# Swaps in an antibody Fv against a bacterial ATP-binding protein

The surface covered by this antibody Fv ran along a helix of a bacterial ATP-binding protein, through the loop that follows it and onto a neighbouring strand. The heavy chain sat over the end of the helix and the loop, while the light chain lay across the earlier turns and the strand.

Target sequence: MSVEVKIGIDNNPRELAVNATAAIDDVQAKVAAALDGTDAVLELVDEKGSQVLVPSSKIAYVEIGSAETRRVGFGA

Starting design: VH: QVQLVQSGAEVKKPGASVKVSCKAFGYTFTSHAIHWVRQAPGQGLEWVGWINPDNGRTNYAQKFQGRVTMTRDTSISTAYMELSRLRSDDTAVYYCARVLKGYGALDIWGQGTMVTVSS VL: DIQMTQSPSSVSASVGDRVTIACRASESVSTLLNWYQQRPGKAPQLLIYATSKLQSGVPSRFSGSGSGTDFTLTINSLQPEDFATYYCQQALSRSATFGGGTKLEIK

Predicted starting complex, target first:
């Protein structure tokens, strides 16, 4: 299961989208820490094990989706 | 025991500045951000901003951008909030509060500092 | 900025009653919603964080629920010390914002 996270970046029209493999509670905690003054960097790990690092000072907004099942309708 | 202790009440005239202090006890000062929240008499809570005491990073509510400065002195575990160009609607109790890491929650609050702005 | 609306703005209740206070966000805040209690003349105190997690020392008669935009604080079997003002606060934006408060008064 993954959690979709969409990150808006200051002065950048492109939105980052990350399918994070962590539990939703863990994703929420990382995002809150990036926004509440705790962490200087938001770090997420996607489904393929890649790190996505966003400087907290550059985050304009974050949307946290629910966990979702991928590959619905492809013979999974 | 974990505690935040603020400086005493202030009376200011319009156009002046005020600097409120917030001294931390009982925890590692640099490991938690400090938020500032104000409350006008009979009104609700209004977020002013935060400072990270480790690196000095700040983030201010848009309403206060350009009038508020948050600083800290790590050698005495003290955060400061300075508000300039005071006007009568800045009259409020100003609180400092420590963040509960990873939740954006304010788990320890100072006692508040009353700032009165009157001509 | 995410705007928070609390309802009701005040409620009268008796000791032993069950009270429900609502908080609505203008945009989804996921479960990053915190509740505070402020007794008259005192600083606010953290009551519930992350929607439903009780802060240390908070009695189990307090509970929180919701997600996204709609959140509820419930107080079962009100005690005299529970007559206070309650605030919600979201933690999913760069600017933390509070609800307008709900004053709980003795009937």
């Amino acid at each position: 299961m993954s959690v979709e996270v969409k990150i808006g970046i200051d002065n950048n029209p492109r939105e980052l989208a990350v399918n994070a493999t962590a539990a939703i509670d863990d994703v929420q905690a990382k995002v809150a820490a990036a926004l509440d003054g705790t962490d200087a960097v938001l770090e997420l790990v996607d489904e393929k094990g890649s790190q996505v690092l966003v400087p907290s000072s550059k985050i304009a907004y974050v949307e946290i989706g629910s966990a979702e099942t991928r590959r619905v309708g492809f013979g999974a | 025991q974990v505690q935040l202790v603020q400086s005493g009440a202030e009376v200011k005239k319009p156009g002046a500045s005020v600097k409120v202090s917030c001294k931390a006890f009982g925890y590692t000062f640099t490991s938690h951000a400090i938020h500032w929240v104000r409350q006008a008499p009979g009104q609700g809570l209004e977020w002013v901003g935060w400072i990270n005491p480790d690196n000095g990073r700040t983030n201010y509510a848009q309403k206060f951008q350009g009038r508020v400065t948050m600083t800290r002195d790590t050698s005495i575990s003290t955060a400061y909030m300075e508000l300039s160009r005071l006007r009568s609607d800045d009259t409020a109790v100003y609180y400092c509060a420590r963040v509960l890491k990873g939740y954006g929650a304010l788990d320890i609050w100072g006692q508040g500092t009353m700032v009165t702005v009157s001509s | 900025d995410i705007q928070m609306t609390q309802s009701p703005s005040s409620v009268s209740a008796s000791v032993g009653d069950r009270v429900t206070i609502a908080c609505r966000a203008s945009e989804s805040v996921s479960t990053l919603l915190n509740w505070y209690q402020q007794r008259p003349g005192k600083a606010p105190q953290l009551l519930i964080y992350a929607t439903s997690k009780l802060q240390s020392g908070v009695p189990s008669r307090f509970s929180g629920s919701g997600s996204g935009t709609d959140f509820t604080l419930t107080i079962n079997s009100l005690q005299p010390e529970d007559f206070a003002t309650y605030y919600c606060q979201q933690a999913l934006s760069r600017s933390a914002t509070f609800g307008g408060g709900t004053k709980l008064e003795i009937k």

All structures and changes in binding described here were computed, and none was measured. Residues are numbered sequentially along each chain, with no antibody numbering scheme, and those marked heavy or light belong to the binder. Each trial was made from, and compared with, the best design up to that point, called the parent.

## Trial 1: proline in place of light Ser93

Proline in place of light Ser93, in CDR-L3, caused a large predicted loss of affinity. The serine had only grazed target Leu35, and the variant could not be placed reliably on the target. Proline restricts the backbone and removes its amide hydrogen, so it may have distorted a loop whose adjacent residues, light Leu92 and Arg94, both held the target.

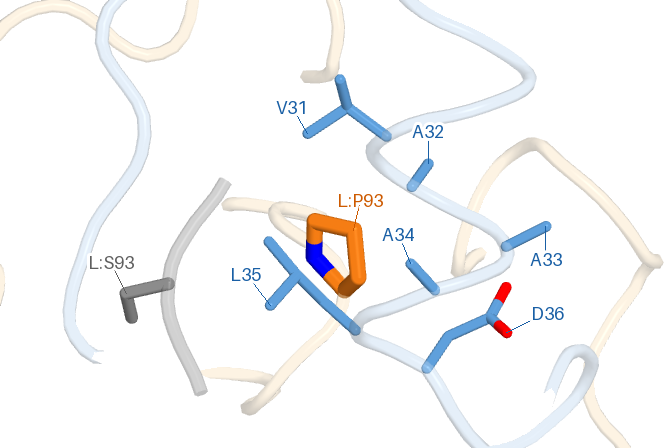
Proline in place of light Ser93, overlaid on the parent's pose near target Val31 to Asp36, with the old side chain gray, the new one orange and target residues blue. Only one of the repeated predictions is pictured each time, with dashes for its possible hydrogen bonds; the text follows the consensus of the predictions, so the two can differ.

## Trial 2: tyrosine in place of heavy Gly102

With tyrosine in place of heavy Gly102, in CDR-H3, predicted affinity decreased sharply. The glycine had skimmed target Gln28, Ala29, Ala32, Ala33, Asp36 and Thr38. No dependable binding mode emerged for the variant, but a loop lying so close along the helix probably had no room for an aromatic ring.

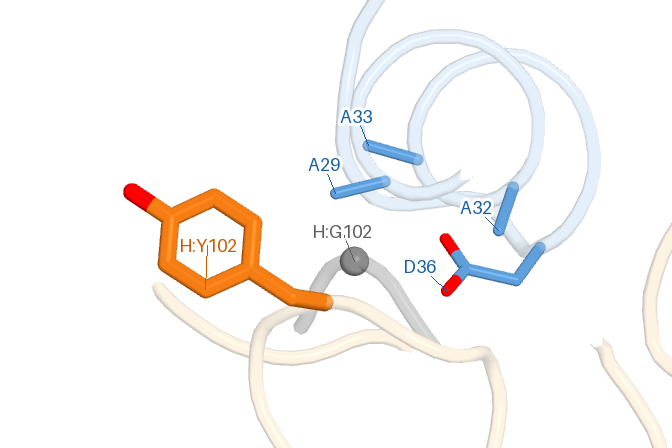
Tyrosine in place of heavy Gly102, overlaid on the parent's pose beside target Ala29, Ala32, Ala33 and Asp36.

## Trial 3: glycine in place of heavy Val99 and serine in place of heavy Gly102

Glycine in place of heavy Val99, together with serine in place of heavy Gly102, gave a large predicted loss. In the parent, the valine had rested against target Asp36 and the glycine had brushed the helix, whereas the variant's position was uncertain. Lost packing, a looser CDR-H3 or crowding by the serine could each have contributed, and the trial did not separate them.

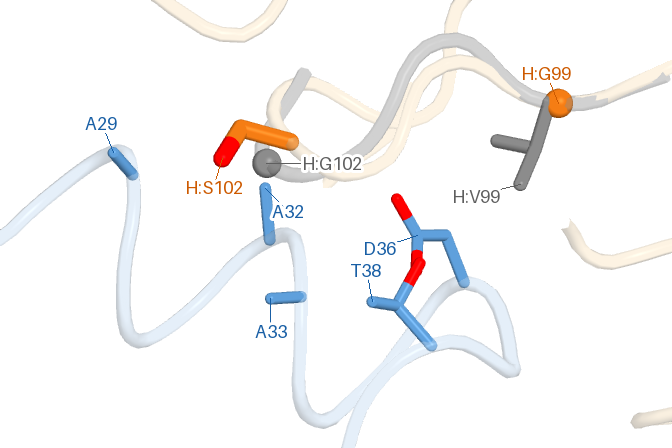
Glycine in place of heavy Val99 and serine in place of heavy Gly102, overlaid on the parent's pose near target Ala32, Ala33, Asp36 and Thr38.

## Trial 4: tyrosine in place of heavy Gly102 and lysine in place of heavy Gly104

Tyrosine in place of heavy Gly102 and lysine in place of heavy Gly104 decreased predicted affinity steeply. The backbone of heavy Gly104 had formed a hydrogen bond to target Asp36, and the new complex was too uncertain for its contacts to be read. Because the tyrosine alone had already caused a large predicted loss, the lysine's own effect remained unknown.

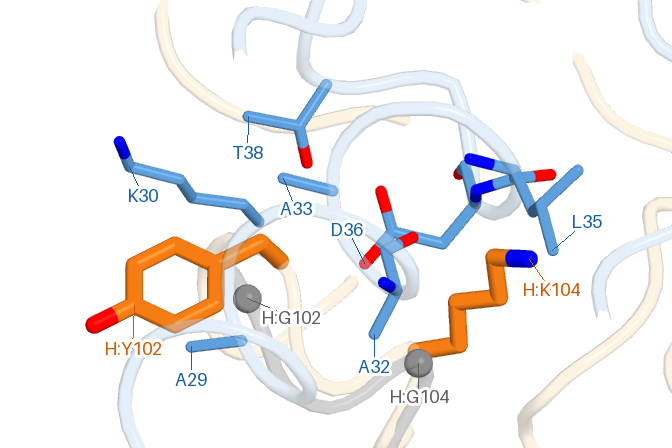
Tyrosine in place of heavy Gly102 and lysine in place of heavy Gly104, overlaid on the parent's pose near target Ala29, Ala32, Leu35 and Asp36.

## Trial 5: asparagine in place of heavy His35

Asparagine in place of heavy His35, in CDR-H1, led to a predicted loss. The histidine had pressed against target Asp36 and hydrogen-bonded to its backbone. Asparagine can also form hydrogen bonds, but it kept no stable contact, probably because it was too short. Heavy Lys101 gained packing against target Ala33 and a salt bridge to target Asp39, which did not compensate. The starting design remained the parent.

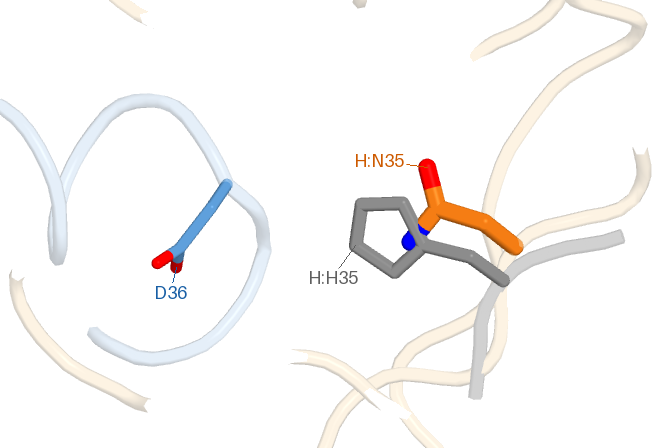
Asparagine in place of heavy His35, beside target Asp36.

## Trial 6: histidine in place of heavy Arg57

With histidine in place of heavy Arg57, in CDR-H2, predicted affinity increased. The arginine had made only glancing contact with target Asp39, Ala40, Ser56 and Ser57, and the histidine made none that lasted. Elsewhere, heavy Asn52 gained a hydrogen bond to the backbone of target Thr38, while light Arg94 traded its salt bridge with target Asp10 for packing against target Leu35. The benefit may therefore have been indirect, perhaps from CDR-H2 settling against the target loop. This variant became the parent.

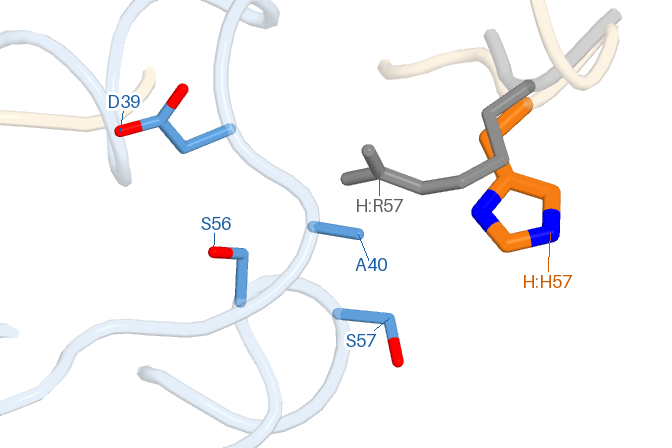
Histidine in place of heavy Arg57, near target Asp39, Ala40, Ser56 and Ser57.

## Trial 7: valine in place of light Ser30

Valine in place of light Ser30, in CDR-L1, brought a predicted gain. The serine had hydrogen-bonded to target Gln28 and leaned on target Ile64, and the valine packed against both. Light Thr31 added a hydrogen bond from its backbone to target Gln28, and light Arg94 left target Leu35 and recovered its salt bridge to target Asp10. A compact nonpolar side chain seemed to suit this junction of helix and strand, with the neighbouring threonine meeting the glutamine's polar needs. The swap was carried forward.

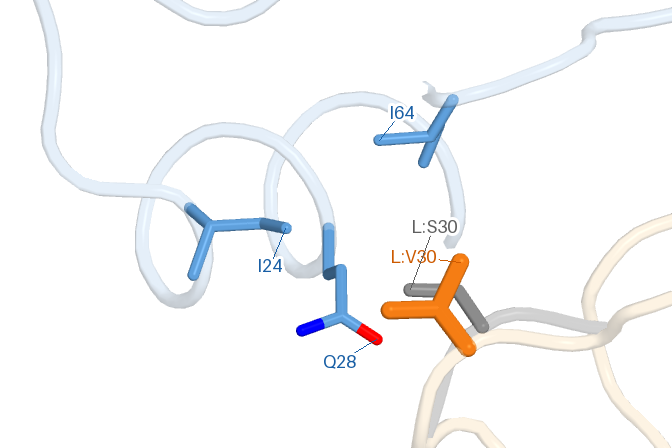
Valine in place of light Ser30, with target Ile24, Gln28 and Ile64.

## Trial 8: aspartate in place of heavy Asn55 and arginine in place of heavy His57

Aspartate in place of heavy Asn55, combined with arginine in place of heavy His57, increased predicted affinity. Heavy position 55 only brushed target Ala40, before and after. Unlike the histidine, the restored arginine packed against target Ala40 and hydrogen-bonded to the backbone of target Gly37. Heavy Lys101 lost its contacts with target Ala33 and Asp39.

Arginine had made neither of these firm contacts in the starting design, so the nearby negative charge may have helped orient it. The aspartate was never tried alone, however, and the credit belonged to the pair. Both swaps passed into the parent.

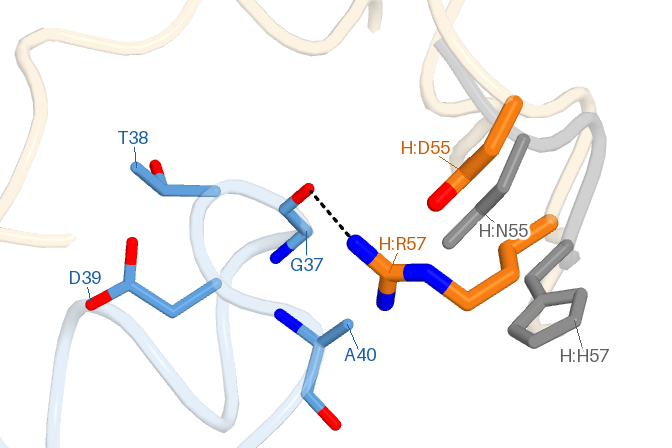
Aspartate in place of heavy Asn55 and arginine in place of heavy His57, beside target Gly37 to Ala40.

## Trial 9: valine in place of light Leu32 and glycine in place of light Leu92

Valine in place of light Leu32 and glycine in place of light Leu92 produced a large predicted loss. Light Leu32 had packed against target Gln28 and Ala32, which the valine scarcely reached. Light Leu92 had covered target Ile64, whereas the glycine merely grazed target Leu35 and Val62. Light Thr31 also lost both hydrogen bonds to target Gln28, and heavy Asn52 lost its bond to target Thr38. Shrinking two nonpolar side chains at once probably left the interface underfilled.

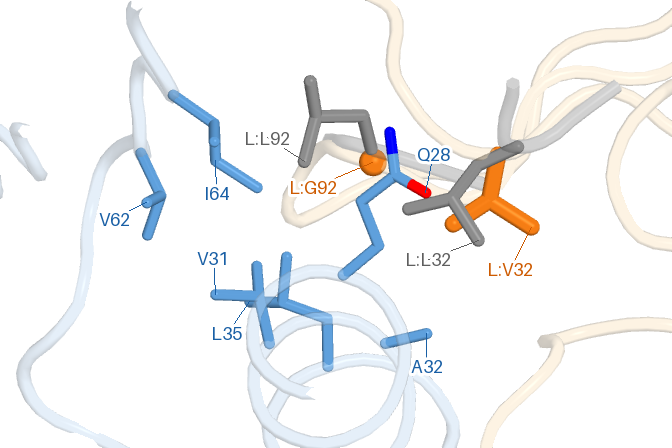
Valine in place of light Leu32 and glycine in place of light Leu92, with target Gln28, Ala32, Leu35, Val62 and Ile64.

## Trial 10: methionine in place of light Val30

With methionine in place of light Val30, predicted affinity decreased. In this parent the valine lay against target Ile24, Gln28 and Ile64, and methionine met the same three, so the contacts did not explain the result. One possibility is that the longer, more flexible side chain cost more to hold still.

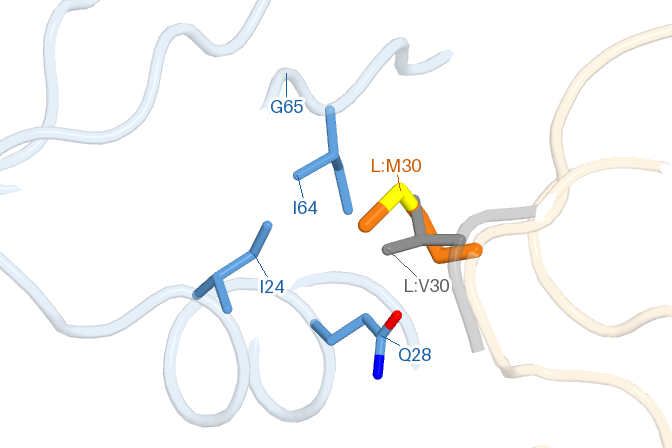
Methionine in place of light Val30, among target Ile24, Gln28, Ile64 and Gly65.

## Trial 11: tyrosine in place of light Arg94

Tyrosine in place of light Arg94, in CDR-L3, resulted in a predicted loss. The arginine had formed a salt bridge with target Asp10 and hydrogen bonds to the backbone of target Ser57 and Ile59. Tyrosine packed against target Leu35 and Ile59 and bonded to the backbone of target Ser56 and Ile59. These contacts apparently did not make up for arginine's positive charge and multiple hydrogen-bond donors.

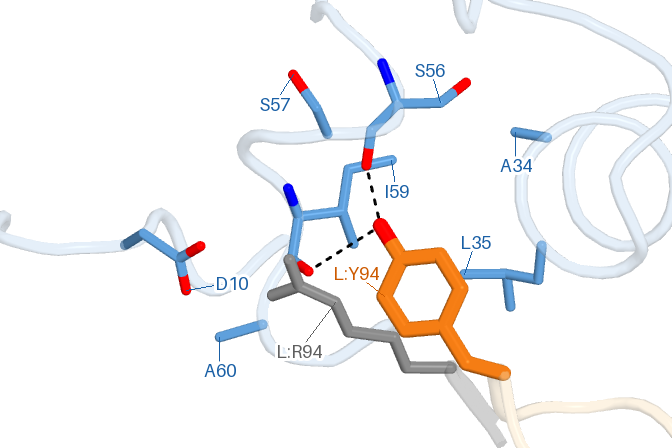
Tyrosine in place of light Arg94, with target Asp10, Leu35, Ser56, Ser57 and Ile59.

## Trial 12: asparagine in place of heavy Leu100 and aspartate in place of light Leu92

Asparagine in place of heavy Leu100, paired with aspartate in place of light Leu92, greatly decreased predicted affinity. Either residue at heavy position 100 made only faint contact with target Asp36. At light position 92, packing against target Ile64 gave way to a hydrogen bond between its backbone and that of target Val62.

Light Thr31, Ser93 and Arg94 found new contacts along the strand, but light Val30 and Thr31 each lost one with target Gln28, and heavy Asn52 lost its bond to target Thr38. A charge beside a nonpolar patch was a plausible cause, although neither swap was tested alone.

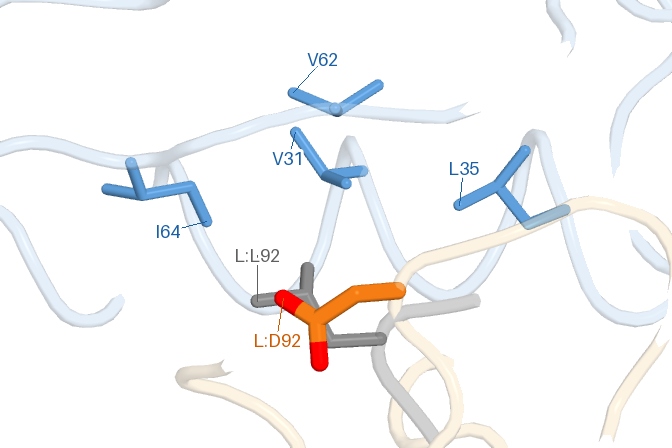
Aspartate in place of light Leu92, near target Val31, Leu35, Val62 and Ile64.

## Trial 13: histidine in place of light Leu32

For histidine in place of light Leu32, the predicted loss was large. Histidine kept the leucine's packing against target Gln28 and Ala32 and added a hydrogen bond to the glutamine's backbone, while heavy Asn52 lost its bond to target Thr38. These modest changes hardly accounted for the size of the loss. A flat, polar ring may have fitted the helix face less well than leucine did.

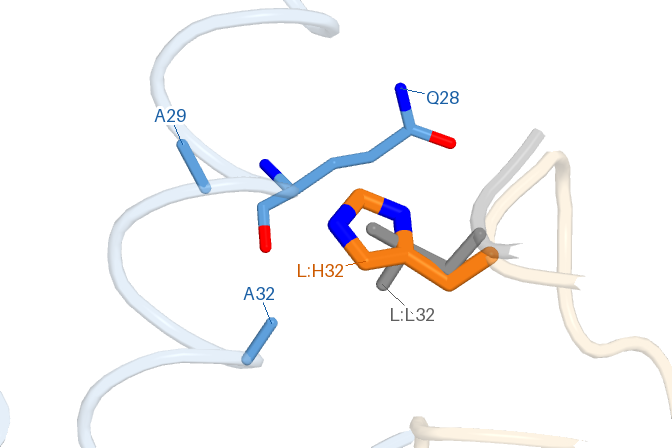
Histidine in place of light Leu32, beside target Gln28, Ala29 and Ala32.

## Trial 14: phenylalanine in place of light Leu32

Phenylalanine in place of light Leu32 decreased predicted affinity sharply. The ring reached target Val31 and Ile64 in addition to target Gln28 and Ala32, but light Thr31 lost the hydrogen bond from its backbone to target Gln28. Since a polar and a nonpolar ring both fared badly, shape probably mattered more here than the extent of contact.

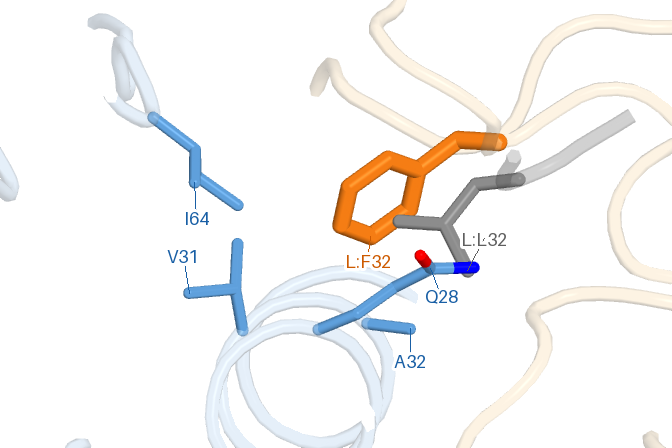
Phenylalanine in place of light Leu32, with target Gln28, Val31, Ala32 and Ile64.

## Trial 15: proline in place of light Ser95

Proline in place of light Ser95, in CDR-L3, gave a predicted loss. Neither residue kept a lasting contact with the target. The adjacent light Arg94, however, lost its salt bridge to target Asp10 and gained hydrogen bonds to the backbone of target Ala34 and Ser56. The proline may have reshaped the loop and redirected the arginine.

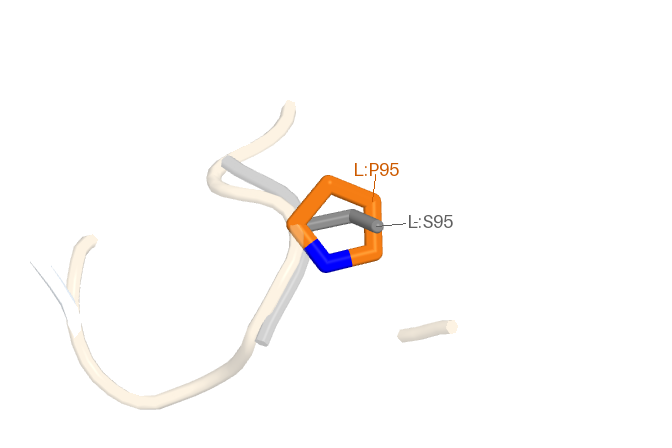
Proline in place of light Ser95, with no target residue near enough to be drawn.

## Trial 16: lysine in place of light Ala91

With lysine in place of light Ala91, in CDR-L3, predicted affinity decreased. The alanine had lightly touched target Ala32 and Leu35, whereas lysine packed against target Leu35 and Asp36 and hydrogen-bonded to the leucine's backbone. Heavy Tyr103, light Leu92 and light Arg94 gained contacts too, and heavy Asn52 lost its bond to target Thr38. The contacts offered no clear explanation, though burying a long, charged side chain may have cost more than it returned.

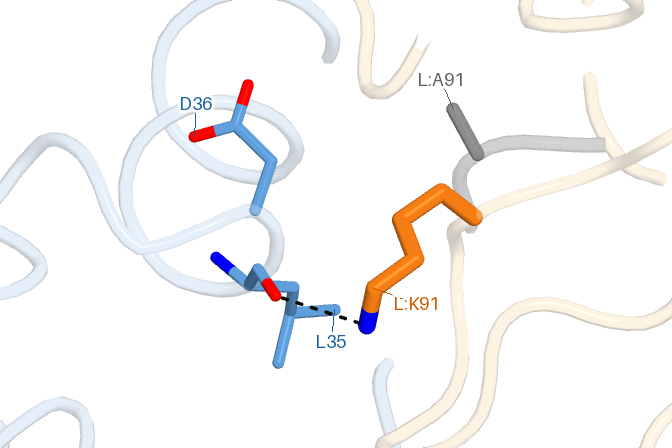
Lysine in place of light Ala91, beside target Leu35 and Asp36.

## The final design

The best design was the variant from trial 8: VH: QVQLVQSGAEVKKPGASVKVSCKAFGYTFTSHAIHWVRQAPGQGLEWVGWINPDDGRTNYAQKFQGRVTMTRDTSISTAYMELSRLRSDDTAVYYCARVLKGYGALDIWGQGTMVTVSS VL: DIQMTQSPSSVSASVGDRVTIACRASESVVTLLNWYQQRPGKAPQLLIYATSKLQSGVPSRFSGSGSGTDFTLTINSLQPEDFATYYCQQALSRSATFGGGTKLEIK

It carried valine in place of light Ser30 and aspartate in place of heavy Asn55, with heavy position 57 back at its original arginine. The predicted gain over the starting design was large, and the interface was modelled with confidence.

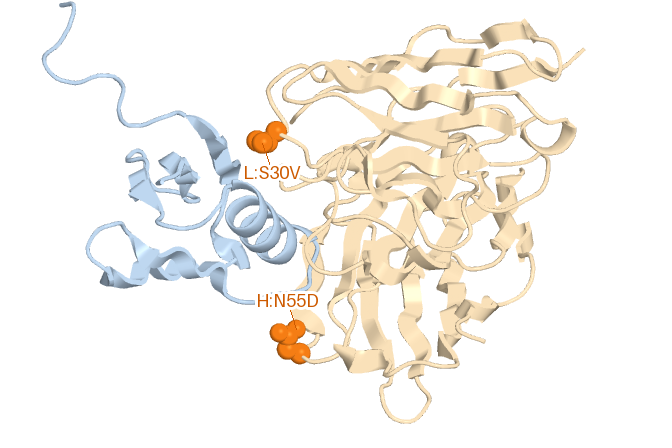
The whole final complex, with the target pale blue, the binder pale orange and the side chains that differ from the start as orange spheres.

## What this target wants from a binder

Around target Leu35 to Thr38, the predictions favored a close fit rich in hydrogen bonds. Heavy His35, Trp50 and Asn52 bonded to the target backbone, heavy Ala33, Val99 and Lys101 supplied packing, and the backbones of heavy Gly102 and Gly104 engaged target Asp36. Heavy position 57 appeared to depend on context: histidine was favored beside heavy Asn55, but arginine paired with heavy Asp55 did better still.

Over target Gln28, Ala32 and Ile64, the predictions favored branched nonpolar side chains, namely valine at light position 30 and leucine at light positions 32 and 92, though the last was only changed in paired swaps. Light Thr31 supplied hydrogen bonds to target Gln28, and arginine at light position 94 linked target Asp10 with the nearby target backbone.

The predictions argued against bulk at heavy Gly102, a shorter side chain at heavy His35, rings at light Leu32, methionine at light Val30, tyrosine at light Arg94, lysine at light Ala91 and proline on either side of light Arg94. Touching more of the target was not enough to increase predicted affinity.